Designing an antibody Fv against archaeal ribonuclease P protein component 1

The target was ribonuclease P protein component 1 from Archaea: MISPQNVLRHELLGLNVLVVSASNPGHVGVSGRIIDETKNTLIIQTEGKKKRIPKRSSVFRIRLPDGTIVDVDGSSLEAQPERRISMRIK

The starting Fv, numbered sequentially along each chain, was: VH: EVQLVQSGAEVKKPGSSVKVSCKASGGNFNDFIISWVRQAPGQGLEWMGVIYPIFETTDYAQKFQGRVTITADESTSTAYMELSSLRSEDTAVYYCARSDFIDDRGAAWYWGQGTLVTVSS VL: NFMLTQPHSVSESPGKTVTISCTRSSGSIDSYYVQWYQQRPGSAPTTVIYRDSERFSGVPDRFSGSIDSSSNSASLTISGLKTEDEADYYCQSSGGSGFHRVFGGGTKLTVL

All structures and effects on binding were computed, and none was tested by experiment.

The first step, VH R105D + VL F99I, produced far looser predicted binding than the starting design. In CDR-H3, VH R105 had hydrogen-bonded to the backbone of target V28, while VL F99 in CDR-L3 had rested against target L18, V20, V28 and G29. The variant could not be placed reliably on the target. Either the charge reversal or the loss of the aromatic ring could have been responsible, and neither change was kept.

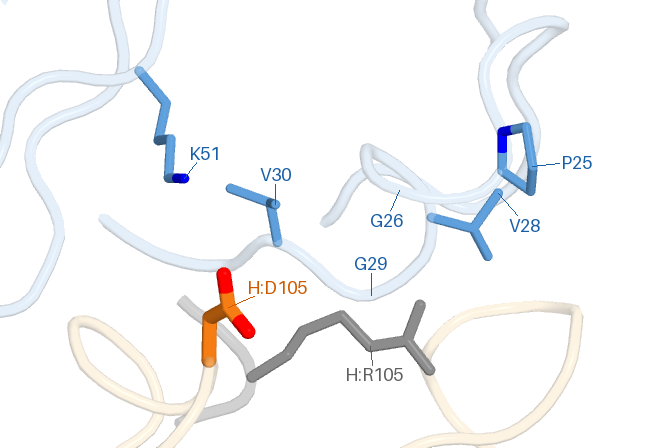
VH R105D overlaid on the earlier pose near target V28 and G29, with the old side chain gray, the new one orange and target residues blue. In every panel, a dashed line is a polar contact in that particular model; the text counts only contacts that most of the models share.

According to the prediction, the VH I102K + VH R105W variant bound far worse than the starting design. VH I102 had lain against target G32, T46 and E47. The pair put a charge at that nonpolar position and a bulky ring nearby in CDR-H3. No dependable binding pose emerged to show which was at fault.

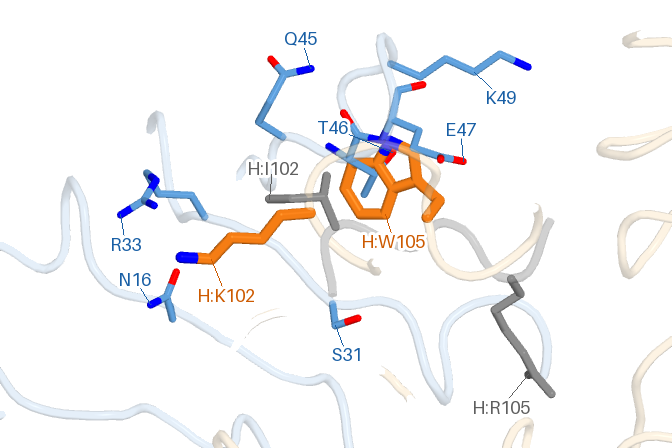
VH I102K + VH R105W overlaid on the earlier pose, with target S31, R33, T46 and E47.

For VH F55R + VL Y33N, predicted affinity fell far below that of the starting design. VH F55 in CDR-H2 had nestled among target N16, V17, L18, R61, I62, R63 and I69, whereas VL Y33 in CDR-L1 had only grazed target K49. An arginine plausibly fitted poorly among nonpolar and positive side chains, but the new pose was uncertain and the changes were not separated.

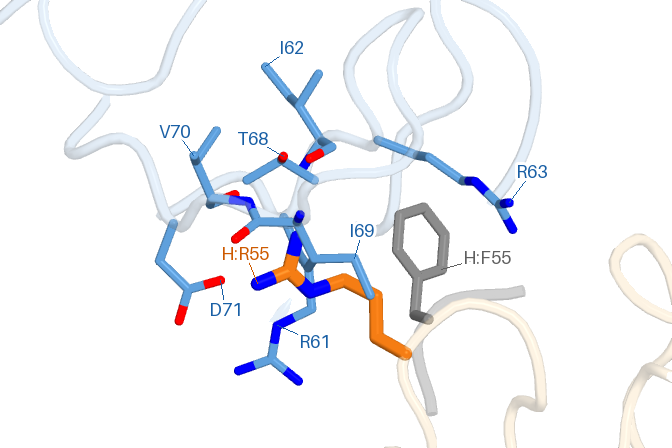
VH F55R overlaid on the earlier pose, beside target R61, R63 and I69.

VH D100G + VL Y32E produced tighter predicted binding than the starting design. In CDR-L1, VL Y32 had leaned on target G26, and the glutamate instead formed a salt bridge with target K51. In CDR-H3, VH D100 had made no lasting contact, and the glycine just brushed target E47.

The binder also shifted. VH Y52 met target S31, VH S99 hydrogen-bonded to target E47, and VL D30 gained a backbone hydrogen bond with target K49, while backbone hydrogen bonds with target R63 and S31 were lost. Adding an acid near lysines and removing one near a glutamate may both have helped. The pair was carried forward as the best design so far.

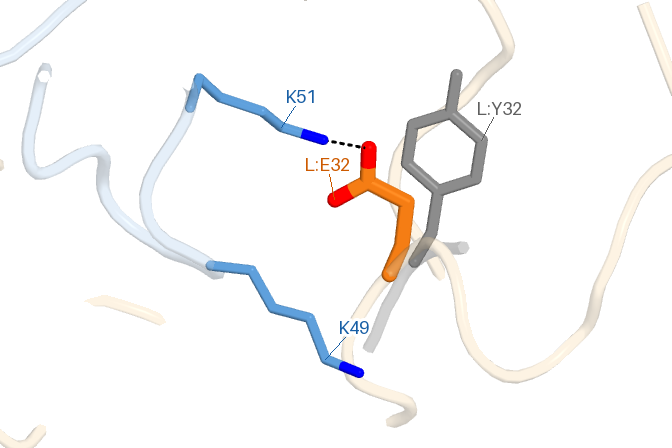
VL Y32E with target K49 and K51, the old binder overlaid on the new pose.

The VH Y52F variant was predicted to bind worse than the best design so far. This CDR-H2 tyrosine had touched target S31 and hydrogen-bonded to the backbone of target G29. Phenylalanine kept the S31 contact and reached target L18, but lacked the hydroxyl for the bond. The added nonpolar contact apparently did not make up for it.

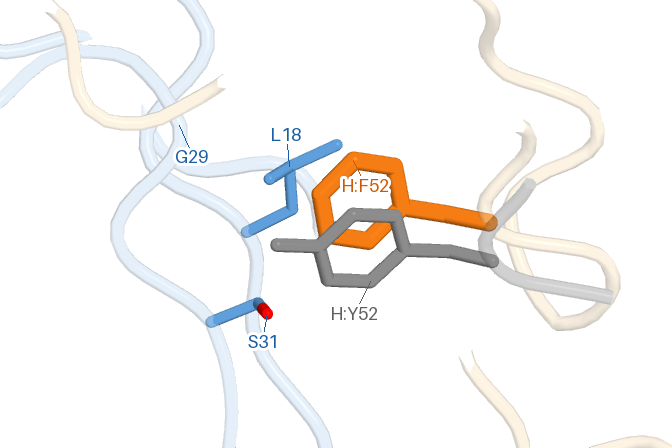
VH Y52F beside target L18, G29 and S31.

With VH F55Y, computed affinity declined steeply from the best design so far. The tyrosine gained a hydrogen bond to the backbone of target V17 but gave up target I62, R63 and I69. Elsewhere, the bonds from VH S99 to target E47 and from VL D30 to target K49 disappeared. Together with the earlier arginine variant, this suggested that the site preferred a wholly nonpolar ring.

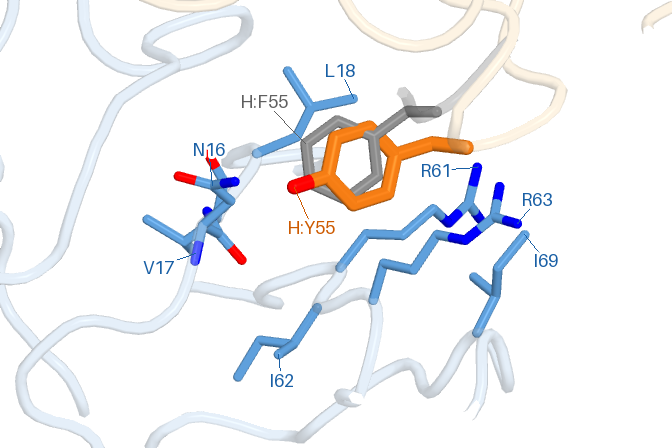
VH F55Y among target V17, L18, R61, I62, R63 and I69.

VH F101L gave looser modeled binding than the best design so far. The CDR-H3 phenylalanine had lain over target G32. Leucine kept that contact, touched target N16 and made a main-chain hydrogen bond with target E47, but VH F55 lost hold of target R63 and I69. A flat ring may have covered the exposed backbone at a glycine better than a branched side chain could.

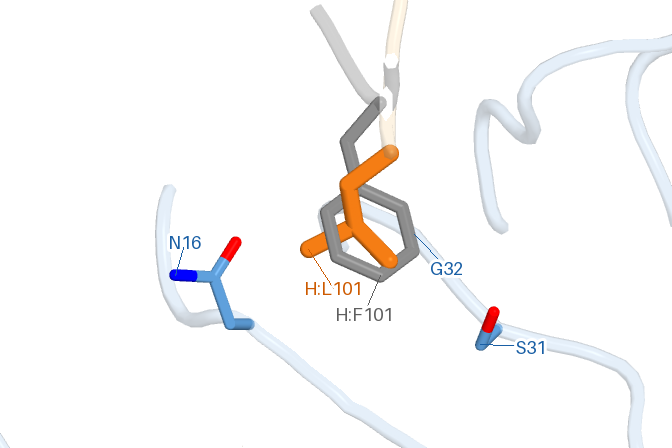
VH F101L with target N16, S31 and G32.

The combination VH Y52F + VH F101L was predicted to bind worse than the best design so far. The leucine again made a main-chain bond with target E47, but the bond from VH Y52 to target G29 was gone and VH F55 parted from target I69. Neither change rescued the other, and both original residues stayed.

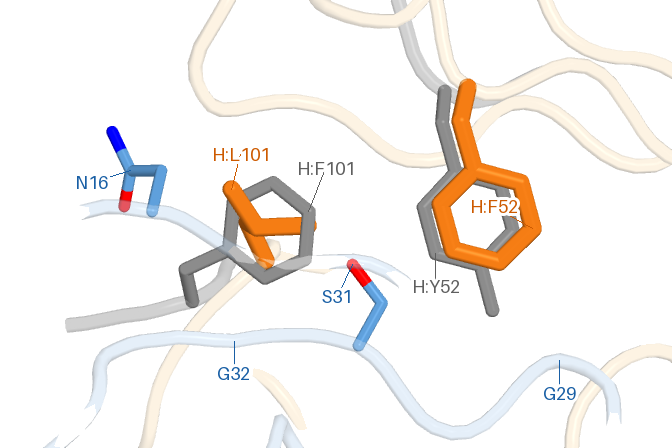
VH Y52F + VH F101L with target N16, G29, S31 and G32.

For VH A107H, predicted affinity dropped far below the best design so far. The CDR-H3 alanine had paired its backbone with that of target E47. Histidine instead pressed against target E47 and G48 and hydrogen-bonded to their backbones. Its bulk probably disturbed the close approach of the main chains, which seemed to matter more than the added contacts.

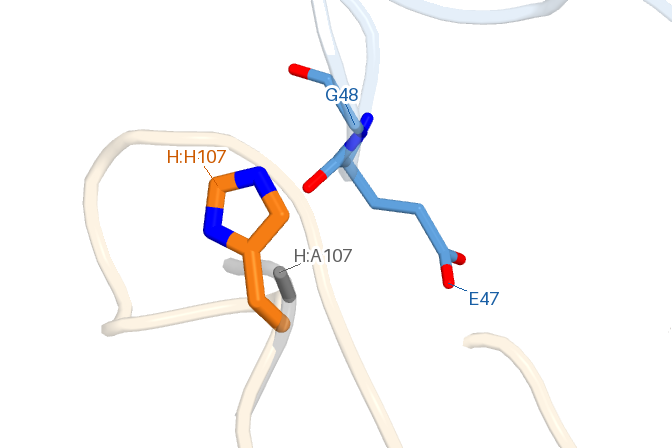
VH A107H next to target E47 and G48.

VH I54Q produced much looser predicted binding than the best design so far. In CDR-H2, isoleucine had fitted against target N16 and R63. Glutamine hydrogen-bonded to N16 and gained a backbone bond with R63, but no longer packed against that arginine, and neighboring VH F55 lost target I69. As at VH position 55, hydrogen bonding appeared to be a poor trade for nonpolar packing.

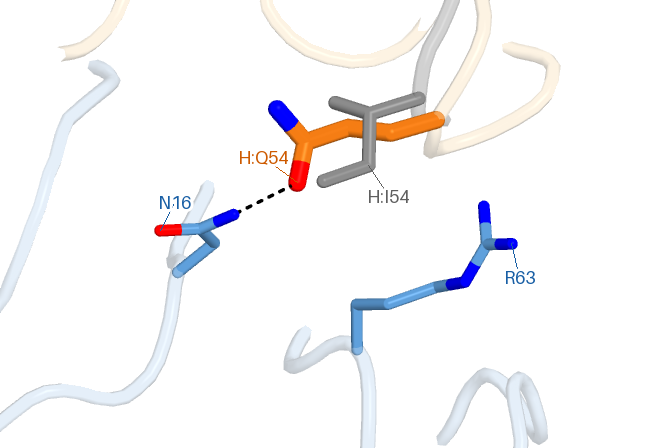
VH I54Q with target N16 and R63.

According to the prediction, VH I33Q + VH G106R bound far worse than the best design so far. VH I33 in CDR-H1 had rested on target E47, which VH G106 in CDR-H3 touched only lightly. An arginine near a glutamate might have looked attractive, but no reliable complex was obtained. Crowding or lost nonpolar contact were possible causes, and neither change was tested alone.

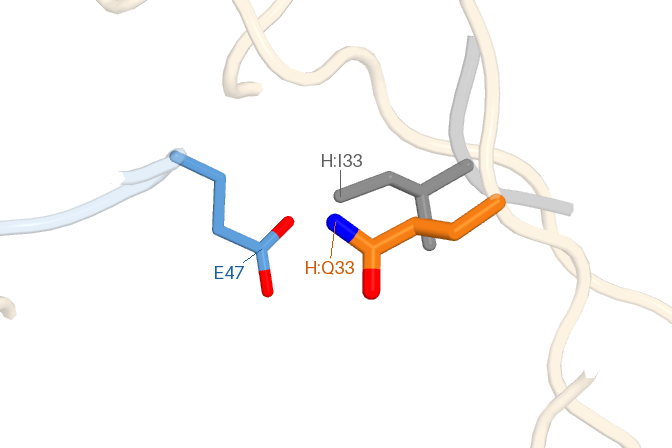
VH I33Q beside target E47.

With VH R105S, predicted affinity improved on the best design so far. In the shifted pose, this CDR-H3 arginine no longer had a stable target contact, and serine made none either. Its neighbor VH D104, however, gained a hydrogen bond to target Q45 and a salt bridge with target K50. The benefit seemed indirect, perhaps because removing the adjacent positive charge freed the aspartate. The change was carried forward.

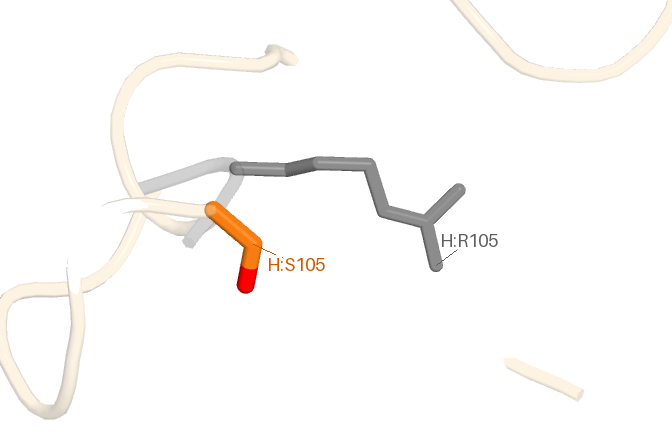
VH R105S, with no target residue near enough to be drawn.

VL Y33E produced far looser computed binding than the best design so far. Both side chains lay against target G48 and K49, but the glutamate formed no salt bridge with the lysine. VH D104 lost its links to target Q45 and K50, and VH F101 left target N16, although VH D31 paired with target R33. The broad tyrosine ring may have steadied this target loop in a way that an acid could not.

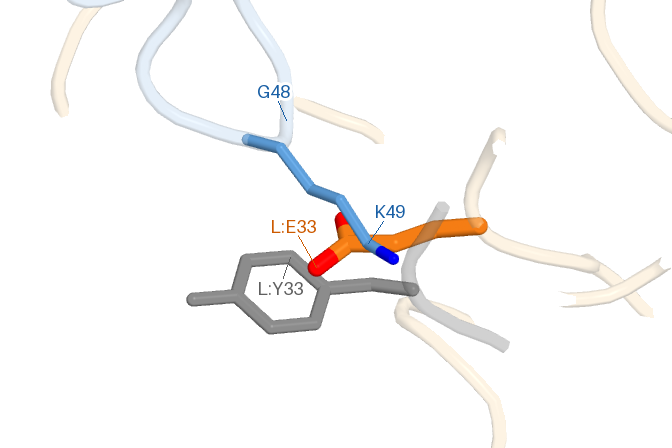
VL Y33E against target G48 and K49.

The VL S31T + VL G98P variant was predicted to bind better than the best design so far. In CDR-L3, proline exchanged the glycine's main-chain hydrogen bond with target V28 for packing against target G29 and V30. In CDR-L1, serine had skimmed target K49 and K51, and threonine skimmed only K49. Proline may have added nonpolar contact and stiffened its loop, but its share was not isolated. Both changes were kept.

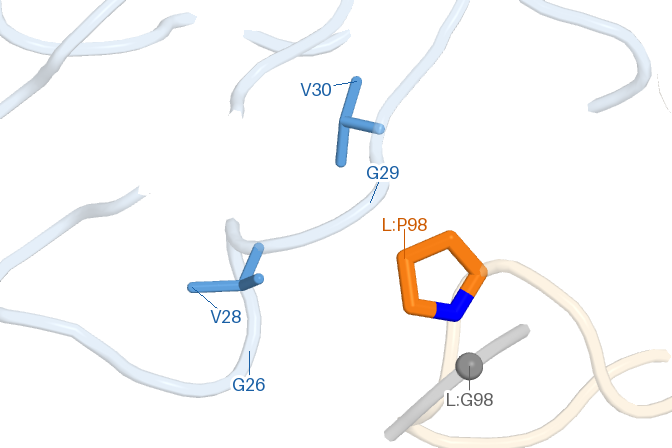
VL G98P near target V28, G29 and V30, the old binder overlaid on the new pose.

For VH I102V, predicted affinity was about level with the best design so far. The isoleucine had made a backbone hydrogen bond with target R33, and the shorter valine packed against that residue instead. The exchange appeared roughly neutral, and isoleucine was retained.

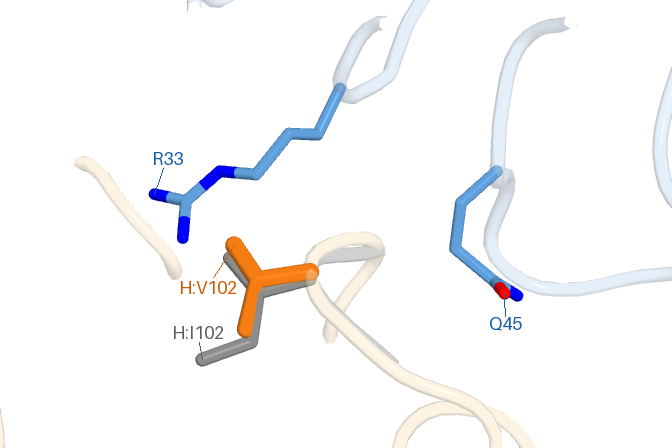
VH I102V with target R33 and Q45.

VH I102L + VH D104S gave looser predicted binding than the best design so far. Like valine, leucine rested against target R33 without the backbone bond. Serine lost the aspartate's salt bridge with target K50 and found no steady partner. The missing charge pair was the likelier cause, given the tolerance for valine, although a cost from leucine could not be excluded.

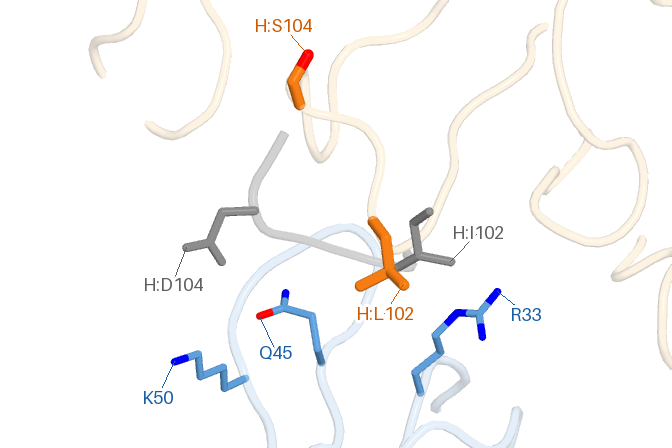
VH I102L + VH D104S with target R33, Q45 and K50.

The VH D103S + VL G96A variant was predicted to bind far worse than the best design so far. VH D103 had only grazed target Q45 and T46, and VL G96 had no persistent contact, yet the variant had no trustworthy pose. The contacts did not explain this, though either residue might have supported the shape of its CDR3 loop.

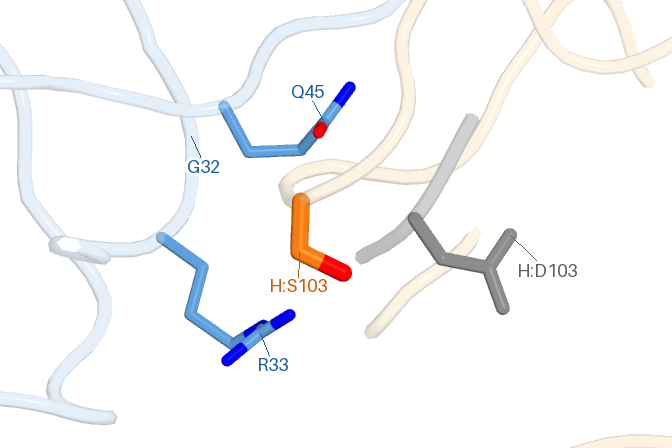
VH D103S overlaid on the earlier pose, near target G32, R33 and Q45.

With VH F101I + VL E32Y, expected affinity fell sharply from the best design so far. VH F101 had covered target N16, G32 and T46, while VL E32 had bonded to the backbone of target K49 and paired with target K51. The variant's placement was uncertain. Removing a ring and a salt bridge together probably weakened the hold of both chains, and the pair was discarded.

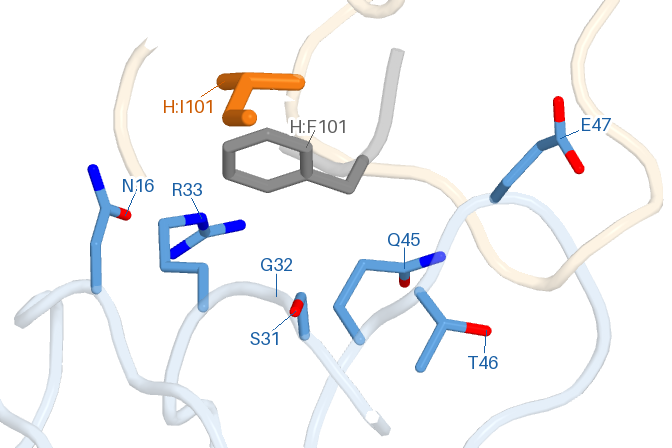
VH F101I overlaid on the earlier pose, with target N16, G32 and T46.

The best design overall carried VH D100G + VH R105S + VL S31T + VL Y32E + VL G98P. It had a confidently modeled interface and was predicted to bind far better than the starting design.

Its sequence was: VH: EVQLVQSGAEVKKPGSSVKVSCKASGGNFNDFIISWVRQAPGQGLEWMGVIYPIFETTDYAQKFQGRVTITADESTSTAYMELSSLRSEDTAVYYCARSGFIDDSGAAWYWGQGTLVTVSS VL: NFMLTQPHSVSESPGKTVTISCTRSSGSIDTEYVQWYQQRPGSAPTTVIYRDSERFSGVPDRFSGSIDSSSNSASLTISGLKTEDEADYYCQSSGGSPFHRVFGGGTKLTVL

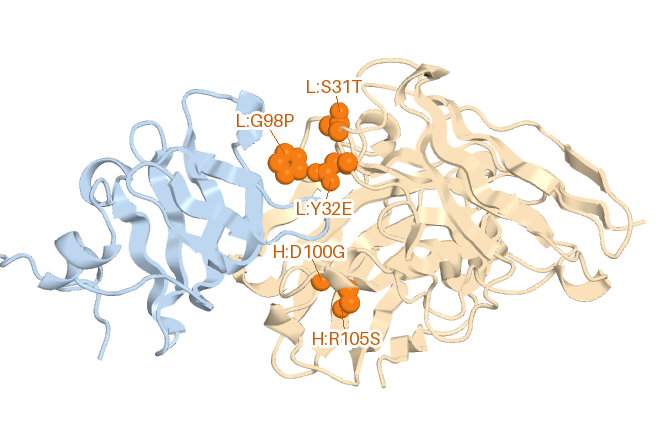
The whole final complex, with the target pale blue, the binder pale orange and the side chains that differ from the start as orange spheres.

The predictions favored nonpolar packing on the target's strands. VH I54 and VH F55 served the patch around target N16, L18, R61 and R63, and the ring of VH F101 covered target G32. Tyrosine was preferred at VH position 52, beside target S31, and VL P98, introduced with VL T31, lay against target G29 and V30.

At the target's loop from E47 to K50 and the adjoining K51, the predictions favored matched charges and a close fit. The acids VH D104 and VL E32 paired with target K50 and K51, respectively, and VL Y33 lay along target G48 and K49. Target E47 was held by VH I33, VH S99, VH W109, VL R101 and the backbone of the small VH A107. In this pose, serine was preferred to arginine at VH position 105.

The models disfavored polar replacements at VH positions 54 and 55, aliphatic ones at VH 101, bulk at VH 107 and an acid at VL 33. New hydrogen bonds did not improve predicted binding when they came at the expense of existing nonpolar packing or close backbone pairing.